Researcher: A tryptophan on one of the target's strands sits among isoleucines and a tyrosine, with charged residues nearby. The target is a large polyvalent protein-associated domain-containing protein from Bacteria candidate phyla, possibly just one domain of it, and the binder is a nanobody.

The target sequence is: MTYAKYDELLKKKRTWYKAAQKSFCPILKEDIFFTSKGFRHLLYDGLGHARSRKERMYKVGLLPLVIPVIKSATKIDEYKPPAYSEKLKKMVEFWTLQSVVGKQNTTVTVVLRKIGTGNIHFYSVWKKQDRQKTKKPRD

The starting nanobody is: QVQLVESGGALVQPGGSLRLSCAASGFTSSLGNVRWYRQAPGKEREWVAGMFSRSDYTSYEDSVKGRFTISRDDARNTVYLQMNSLKPEDTAVYYCNVYQSSEYWGQGTQVTVSS

Predicted starting complex, target first:
């Protein structure tokens, strides 16, 4: 993929993301917001390092599956209770949702985050099979 | 108007039990995401337990696992915290917290564990 085609696709996905704004999550009974920080996390890791073009395209390519997961998840896969973030200077809380979505029945994981008294927003996405299988296991 | 009122805080001996209640009013539907927090003298407020709406998922801070149980009664719009095997370090003001489109707090109820 050329740099020009990469930039064009990324621009289209950013426009799609801004238009989505929010989606209702039945399992939490709350709206989930699509904020600029959520989109930035598709492009940069938690330490602020730019992700590779390949990884960016992978994560951005999963965006169409995020809302289906939010709408269809029937359980919380993981919960991280409020903990102080030195980086954000606020308490941060996470939920991990997982669902089988799309025509190919893909298991997709979506992470949601709440910062301080703010709304719950989209934070991260990946396919379960791509998480890893080398070492390990799950509990 | 939305209101949360905690009750049930008391002075209790170590090893004792206590049940806290949080009565919610003014909500238009069953309670969503409910939590208990506590704040000991001279310390930051800390999360103790959480219960999430449709999943019946519960979670506890490590030091209270196996001793505390969060529950709710949707018909009465009330949240409970059953506290067993109480220790002096459980002494704190306990706060009910509900997240349902906004975050709501009660005024707190004092629990004192002392011989």
């Amino acid at each position: 993929m050329t740099y020009a085609k990469y930039d064009e696709l990324l621009k289209k996905k950013r426009t799609w993301y801004k238009a989505a704004q929010k989606s209702f999550c039945p399992i939490l009974k709350e709206d989930i917001f699509f904020t600029s920080k959520g989109f930035r996390h598709l492009l940069y890791d938690g330490l602020g390092h730019a992700r590779s073009r390949k990884e960016r395209m992978y994560k951005v390519g999963l965006l169409p599956l995020v809302i289906p997961v939010i709408k269809s998840a029937t359980k919380i896969d993981e919960y991280k209770p409020p903990a102080y973030s030195e980086k954000l200077k606020k308490m941060v809380e996470f939920w991990t949702l997982q669902s089988v979505v799309g025509k190919q029945n893909t298991t997709v994981t979506v992470v949601l985050r709440k910062i301080g008294t703010g709304n719950i927003h989209f934070y991260s996405v990946w396919k379960k099979q791509d998480r890893q299988k080398t070492k390990k296991p799950r509990d | 108007q939305v209101q949360l009122v905690e009750s049930g805080g008391a002075l209790v001996q170590p090893g004792g039990s206590l049940r806290l209640s949080c009565a919610a009013s003014g909500f238009t539907s069953s309670l969503g995401n409910v939590r208990w927090y506590r704040q000991a003298p001279g310390k930051e407020r800390e999360w103790v337990a959480g219960m999430f709406s449709r999943s019946d998922y519960t979670s506890y801070e490590d030091s209270v696992k196996g001793r505390f149980t969060i529950s709710r009664d949707d018909a009465r719009n009330t949240v409970y915290l059953q506290m067993n095997s109480l220790k002096p370090e459980d002494t704190a003001v306990y706060y009910c917290n509900v997240y349902q489109s906004s975050e709501y707090w009660g005024q707190g109820t004092q629990v004192t564990v002392s011989s």

Modeller: That tryptophan is W95, numbering each chain sequentially rather than by an antibody scheme. All structures and binding effects here are predictions, not laboratory measurements.

Researcher: What does E103->D do? In the binder's CDR3, E103 forms a salt bridge with the target's K114.

Modeller: It outperforms the start in silico and becomes the best design so far. The shorter D103 keeps the bridge, perhaps holding the charge with less flexibility. In CDR2, S53 and R54 gain hydrogen bonds to the target's backbone at L28 and T74, while R54 and S55 lose some packing, so the benefit may not be purely local.

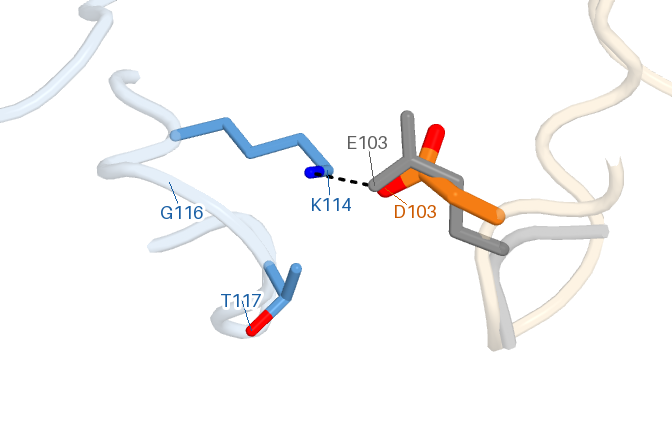
E103->D beside the target's K114, G116 and T117, with the old side chain gray, the new one orange and target residues blue. In every panel, a dashed line is a polar contact in that particular model; the text counts only contacts that most of the models share.

Researcher: And F52->S/Y57->F in CDR2? Both old rings lie against the target's I76 and Y79, and F52 also reaches W95.

Modeller: This design is far less likely to bind, by the model, and has no reliable placement on the target. Serine gives up a whole hydrophobic ring, whereas phenylalanine only drops a hydroxyl. I suspect position 52, though the pair cannot establish that.

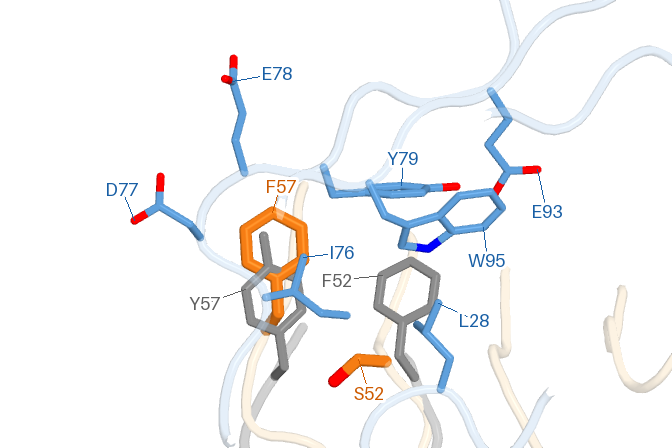
F52->S/Y57->F near the target's I76, Y79 and W95.

Researcher: What about Y99->W/S101->R in CDR3? Y99 rests on the target's E30, K114 and I120, and S101 makes a backbone hydrogen bond to E30.

Modeller: It underperforms badly in silico, with no trustworthy binding arrangement. Both side chains grow, and arginine adds positive charge on a loop near the target's K114. Crowding or repulsion could be responsible.

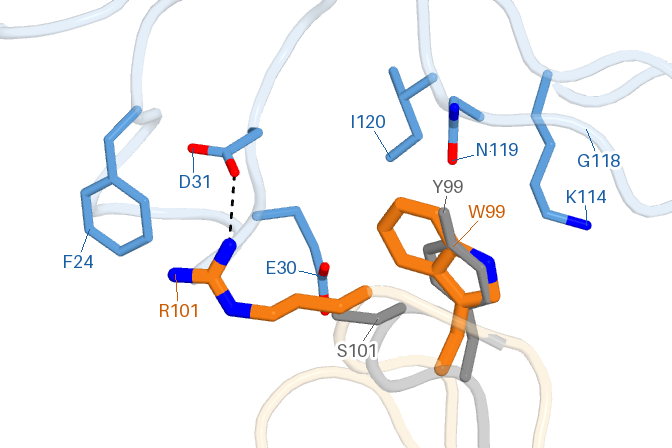
Y99->W/S101->R near the target's E30, K114 and I120.

Researcher: Take N33->M/Y57->F. In CDR1, N33 hydrogen-bonds to the backbone of the target's L28, while Y57 covers I76 and Y79.

Modeller: By the model, this one is more likely to bind, and both substitutions carry forward. M33 lies against the target's L28 and W95, and F57 keeps tyrosine's contacts, although the new hydrogen bonds from S53 and R54 disappear. Methionine plausibly suits these hydrophobic neighbours, but it shares the credit. Since F57 is tolerated here, F52->S looks more like the cause of the earlier loss.

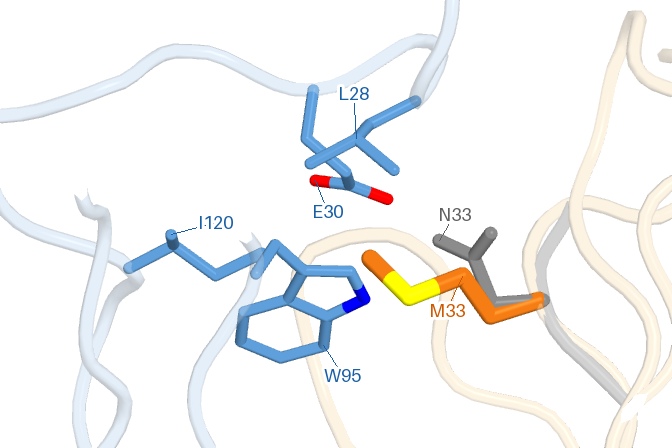
N33->M among the target's L28, E30, W95 and I120.

Researcher: How does V34->M/S53->G fare? The binder's V34, in CDR1, has no consistent target contact, and S53 leans on the target's K29.

Modeller: It outperforms the best design so far in silico and takes its place. M34 still makes no consistent contact, G53 only grazes the target's I27, and the binder's S30 loses a backbone hydrogen bond to K29. The contacts don't explain the gain. Glycine might ease a turn, or methionine might alter the nanobody's internal packing.

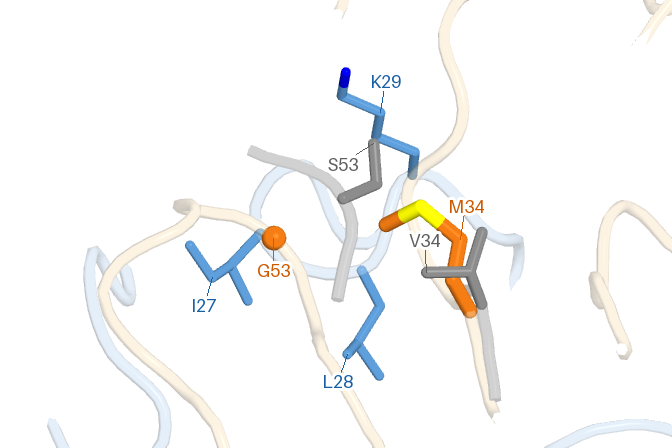
V34->M/S53->G, shown with the target's I27, L28 and K29.

Researcher: Suppose we take Y99->K alone, replacing the ring that sits on the target's E30, K114 and I120.

Modeller: The design is less likely to bind, by the model. K99 touches all three and adds a salt bridge to E30. Elsewhere the binder's M33 gains contact with E30, and its S59 loses contact with Y79. An exposed salt bridge may not repay the loss of a flat packing surface.

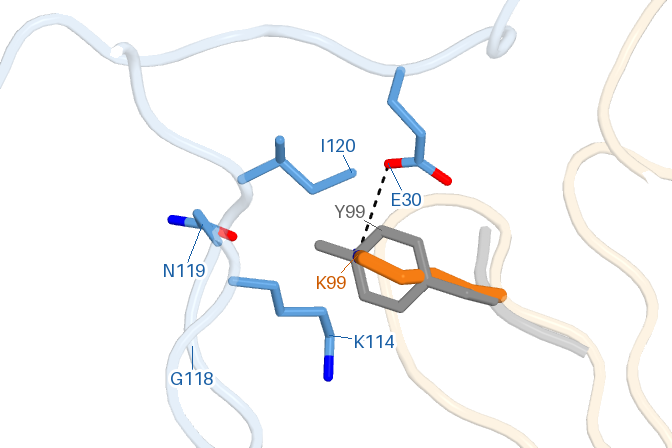
Y99->K near the target's E30, K114 and I120.

Researcher: And R35->K/Y99->F? R35, in CDR1, pairs with the target's E93, and Y99 has those same three neighbours.

Modeller: This pair outperforms in silico, giving a new best design so far. K35 keeps the salt bridge and F99 keeps all three contacts, so neither the guanidinium nor the hydroxyl appears necessary. The trimmer side chains may fit more comfortably, but I can't tell which helps.

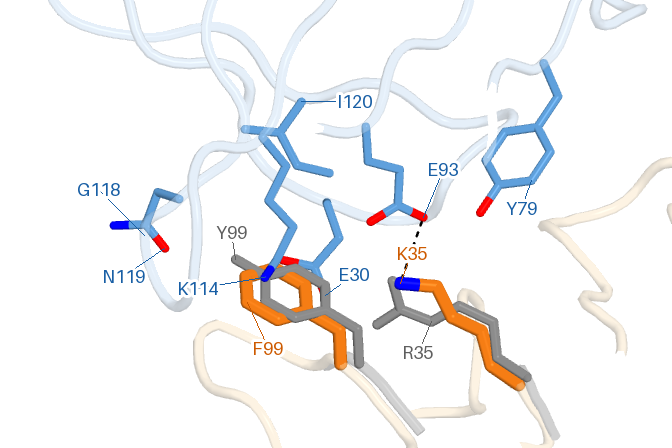
R35->K/Y99->F with the target's E30, E93, K114 and I120.

Researcher: What happens with F57->V? The ring currently spans the target's I76 and Y79.

Modeller: By the model, binding becomes much less likely. V57 touches I27 and I76 but no longer Y79. Valine is hydrophobic too, so the likely problem is that its short, branched shape cannot reach across the patch.

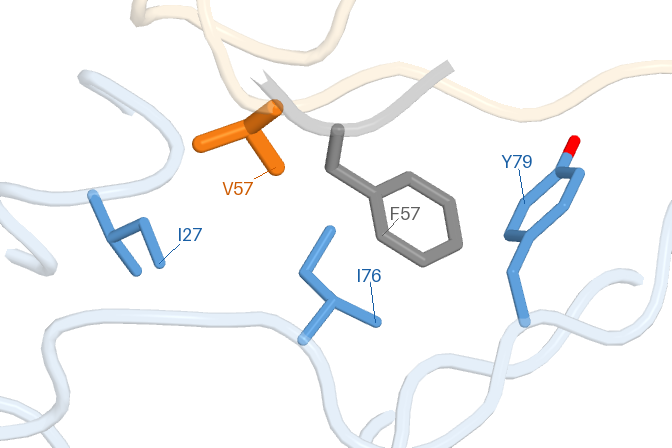
F57->V beside the target's I27, I76 and Y79.

Researcher: Consider F52->K, at the position touching the target's I76, Y79 and W95.

Modeller: It underperforms severely in silico, and no dependable complex emerges. This substitution stands alone, so position 52 clearly matters to the prediction. Lysine probably loses the ring's packing while putting a charge among hydrophobic side chains.

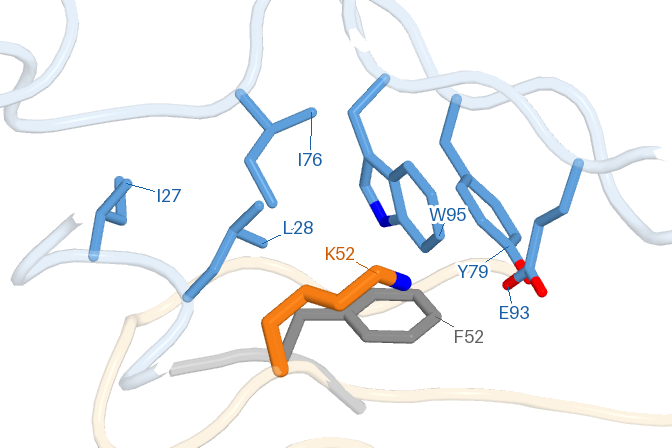
F52->K near the target's I76, Y79, E93 and W95.

Researcher: What of S101->Y? The serine's contact is its backbone hydrogen bond to the target's E30.

Modeller: The design is less likely to bind, by the model, and the nanobody docks differently. Y101 lies against the target's K80, P81, A83, V92 and F94, and hydrogen-bonds to the backbone of P81. Those contacts belong to another arrangement, so they don't add to the existing interface. The ring may fit poorly at the original spot.

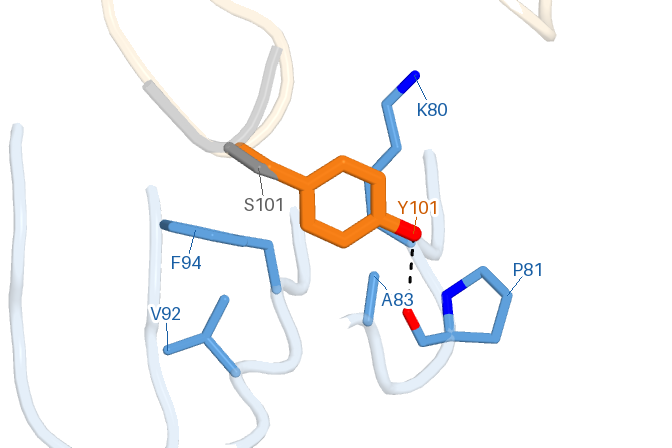
S101->Y with the target's K80, P81, A83, V92 and F94, the old binder overlaid on the new pose.

Researcher: Now K35->R/F99->W. K35 bridges to the target's E93, and F99 contacts E30, K114 and I120.

Modeller: In silico it underperforms by a wide margin. R35 keeps the bridge, while W99 retains E30 and K114 but exchanges I120 for N119. Arginine served at 35 in earlier designs, and both designs with W99 fare badly, so I suspect the larger ring sits poorly here. Neither isolates it.

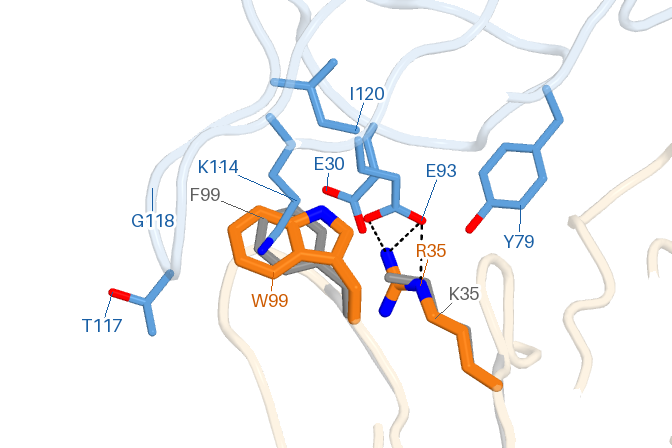
K35->R/F99->W with the target's E30, E93, K114 and I120.

Researcher: Does F99->R change things, again replacing the ring on the target's E30, K114 and I120?

Modeller: It performs about the same in silico, so F99 stays. R99 bridges to E30 and hydrogen-bonds to the backbone of T117 and G118. However, it loses I120 and sits near the like-charged K114, and the binder's S59 leaves Y79. These effects may cancel. Arginine's flat end and extra hydrogen bonds could explain why it holds level where lysine doesn't.

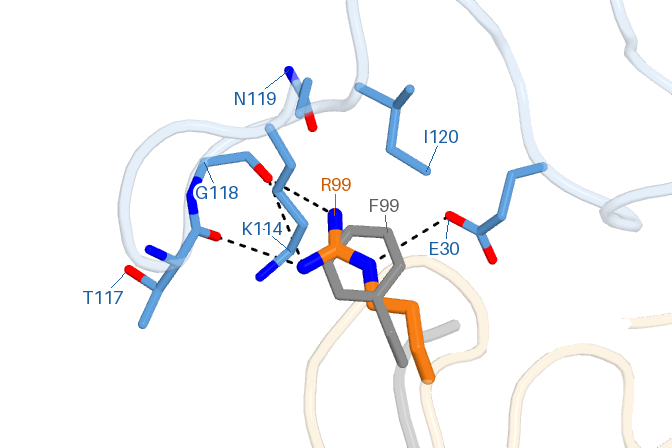
F99->R near the target's E30, K114, T117 and G118.

Researcher: And R54->Q/F57->M in CDR2? R54 makes a backbone-to-backbone hydrogen bond with the target's I27, and F57 covers I76 and Y79.

Modeller: The design is about as likely to bind, by the model, and is not carried forward. Q54 keeps that bond, which needs no particular side chain, and adds contact with K29. M57 touches I76, E78 and Y79, and the binder's S30 and S55 each gain a contact. Unlike valine, methionine reaches Y79, suggesting that reach matters more than aromaticity at 57.

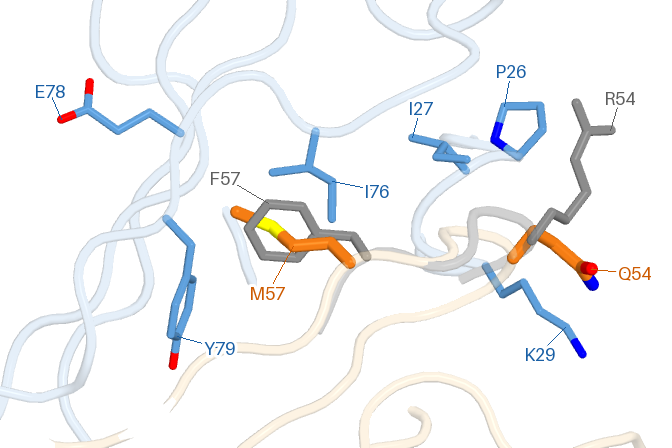
R54->Q/F57->M with the target's I27, K29, I76, E78 and Y79.

Researcher: How about F99->L/D103->H? F99 lies on the target's E30, K114 and I120, and D103 pairs with K114.

Modeller: It heavily underperforms in silico, and the model cannot place it convincingly. Leucine lacks the flat face and histidine lacks the negative charge. Two interactions with K114 are probably weakened together, and their shares can't be separated.

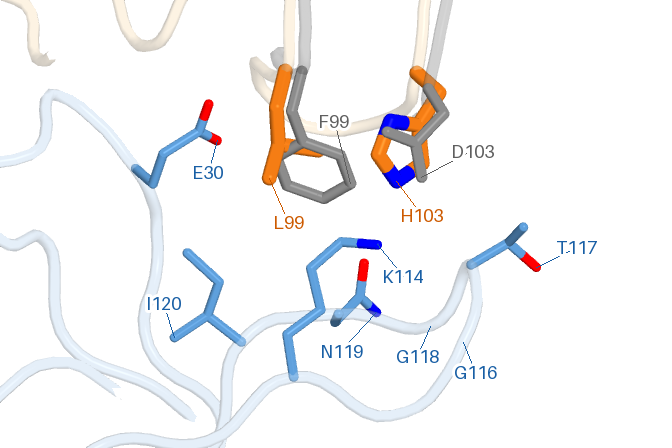
F99->L/D103->H near the target's E30, K114 and I120.

Researcher: What about S101->Q/D103->S? The old residues supply the backbone hydrogen bond to the target's E30 and the salt bridge to K114.

Modeller: Binding is less likely, by the model. Q101 preserves the backbone bond, but S103 has no lasting target contact. The missing salt bridge is the simplest explanation, although glutamine may contribute.

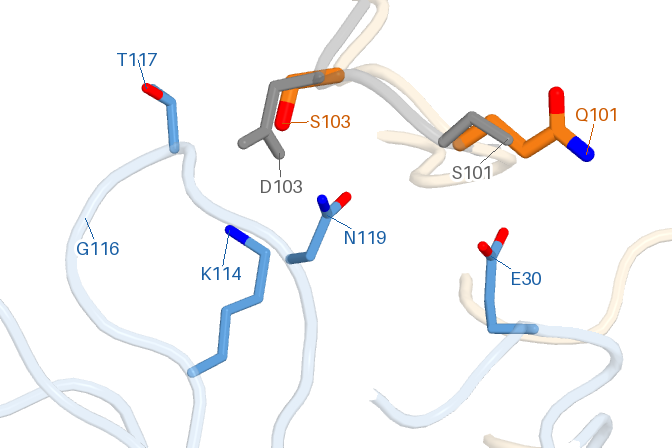
S101->Q/D103->S beside the target's E30 and K114.

Researcher: And Q100->M/D103->N? In CDR3, Q100 only brushes the target's E30, while D103 bridges to K114.

Modeller: This design underperforms in silico. M100 remains marginal, and N103 just grazes K114 and T117. Asparagine has nearly aspartate's shape without its charge, which suggests the charge is what counts, though position 100 changes too.

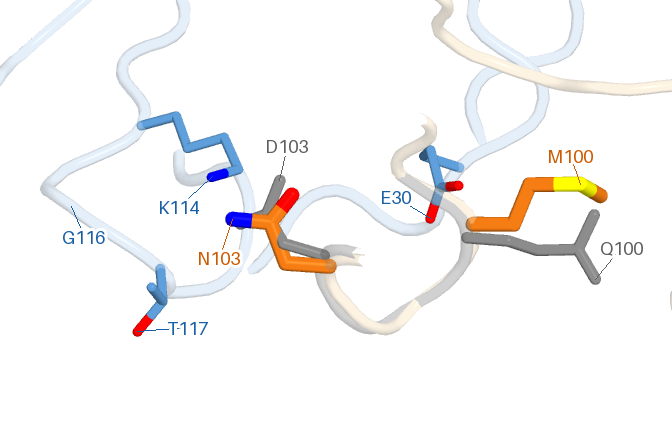
Q100->M/D103->N with the target's E30, K114 and T117.

Researcher: Consider S59->P/F99->N. S59, in CDR2, touches the target's Y79, and F99 sits on E30, K114 and I120.

Modeller: By the model, it is far less likely to bind. P59 keeps the Y79 contact, but N99 hardly reaches E30 and K114 and misses I120, while the binder's M33 picks up E30. Asparagine seems too small for the space, and proline could also strain the backbone.

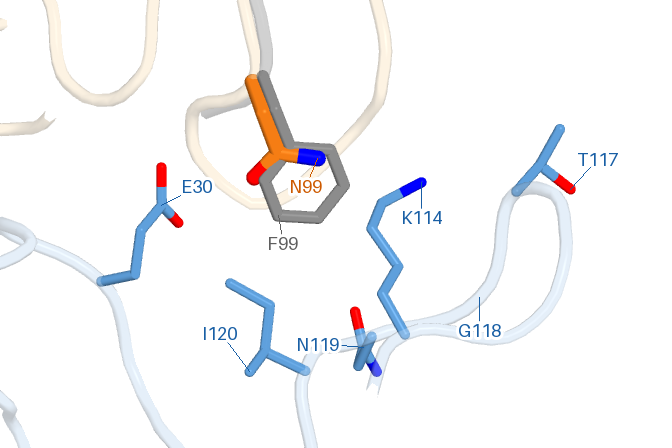
F99->N near the target's E30, K114 and I120.

Researcher: What does F52->Y/G53->S do? F52 contacts the target's I76, Y79 and W95, and G53 skims I27.

Modeller: It underperforms sharply in silico. Y52 keeps only I76, even as S53 hydrogen-bonds to the backbone of I27 and the binder's M33 gains contact with L28. Serine occupied 53 in earlier designs with the ring contacts intact, so I suspect the added hydroxyl pushes the ring away from Y79 and W95.

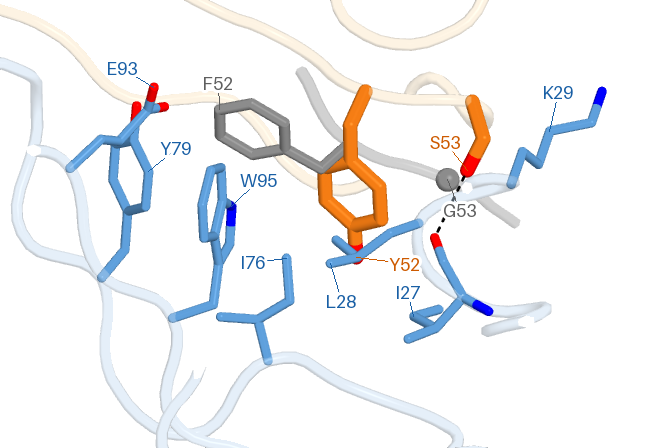
F52->Y/G53->S with the target's I27, I76, Y79 and W95.

Researcher: Which design comes out best overall?

Modeller: The one carrying N33->M/V34->M/R35->K/S53->G/Y57->F/Y99->F/E103->D. By the model, it is far more likely to bind than the start, and its interface is predicted with confidence.

Its sequence is: QVQLVESGGALVQPGGSLRLSCAASGFTSSLGMMKWYRQAPGKEREWVAGMFGRSDFTSYEDSVKGRFTISRDDARNTVYLQMNSLKPEDTAVYYCNVFQSSDYWGQGTQVTVSS

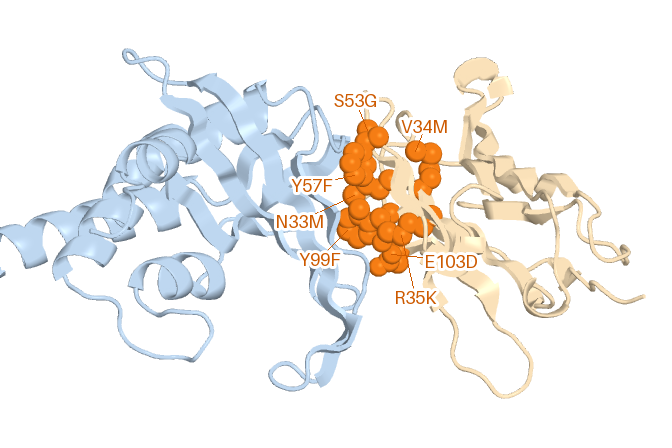
The final complex, with the target pale blue, the binder pale orange and side chains that differ from the start as orange spheres.

Researcher: So what does this target want from a binder?

Modeller: The predictions favor hydrophobic cover for the target's I76, Y79 and W95. That means phenylalanine at binder position 52, and phenylalanine or another side chain long enough to reach Y79 at 57. In the final design, M33 rests on W95 and I120, and the framework's W47, which is never varied, covers Y79, P81 and P82.

Around that patch, they favor a positive residue at 35 for the target's E93 and an acid at 103 for K114, with lysine and aspartate in the best design. Position 99 suits phenylalanine against E30, K114 and I120, with arginine about level. The binder's positions 54 and 101 contribute backbone hydrogen bonds.

They disfavor lysine at 52 or 99, valine at 57 and tyrosine at 101. On the weaker evidence of paired substitutions, avoid serine or tyrosine at 52, tryptophan, leucine or asparagine at 99, and losing the acid at 103. An added salt bridge or hydrogen bond does not reliably improve the prediction when it disturbs the packing.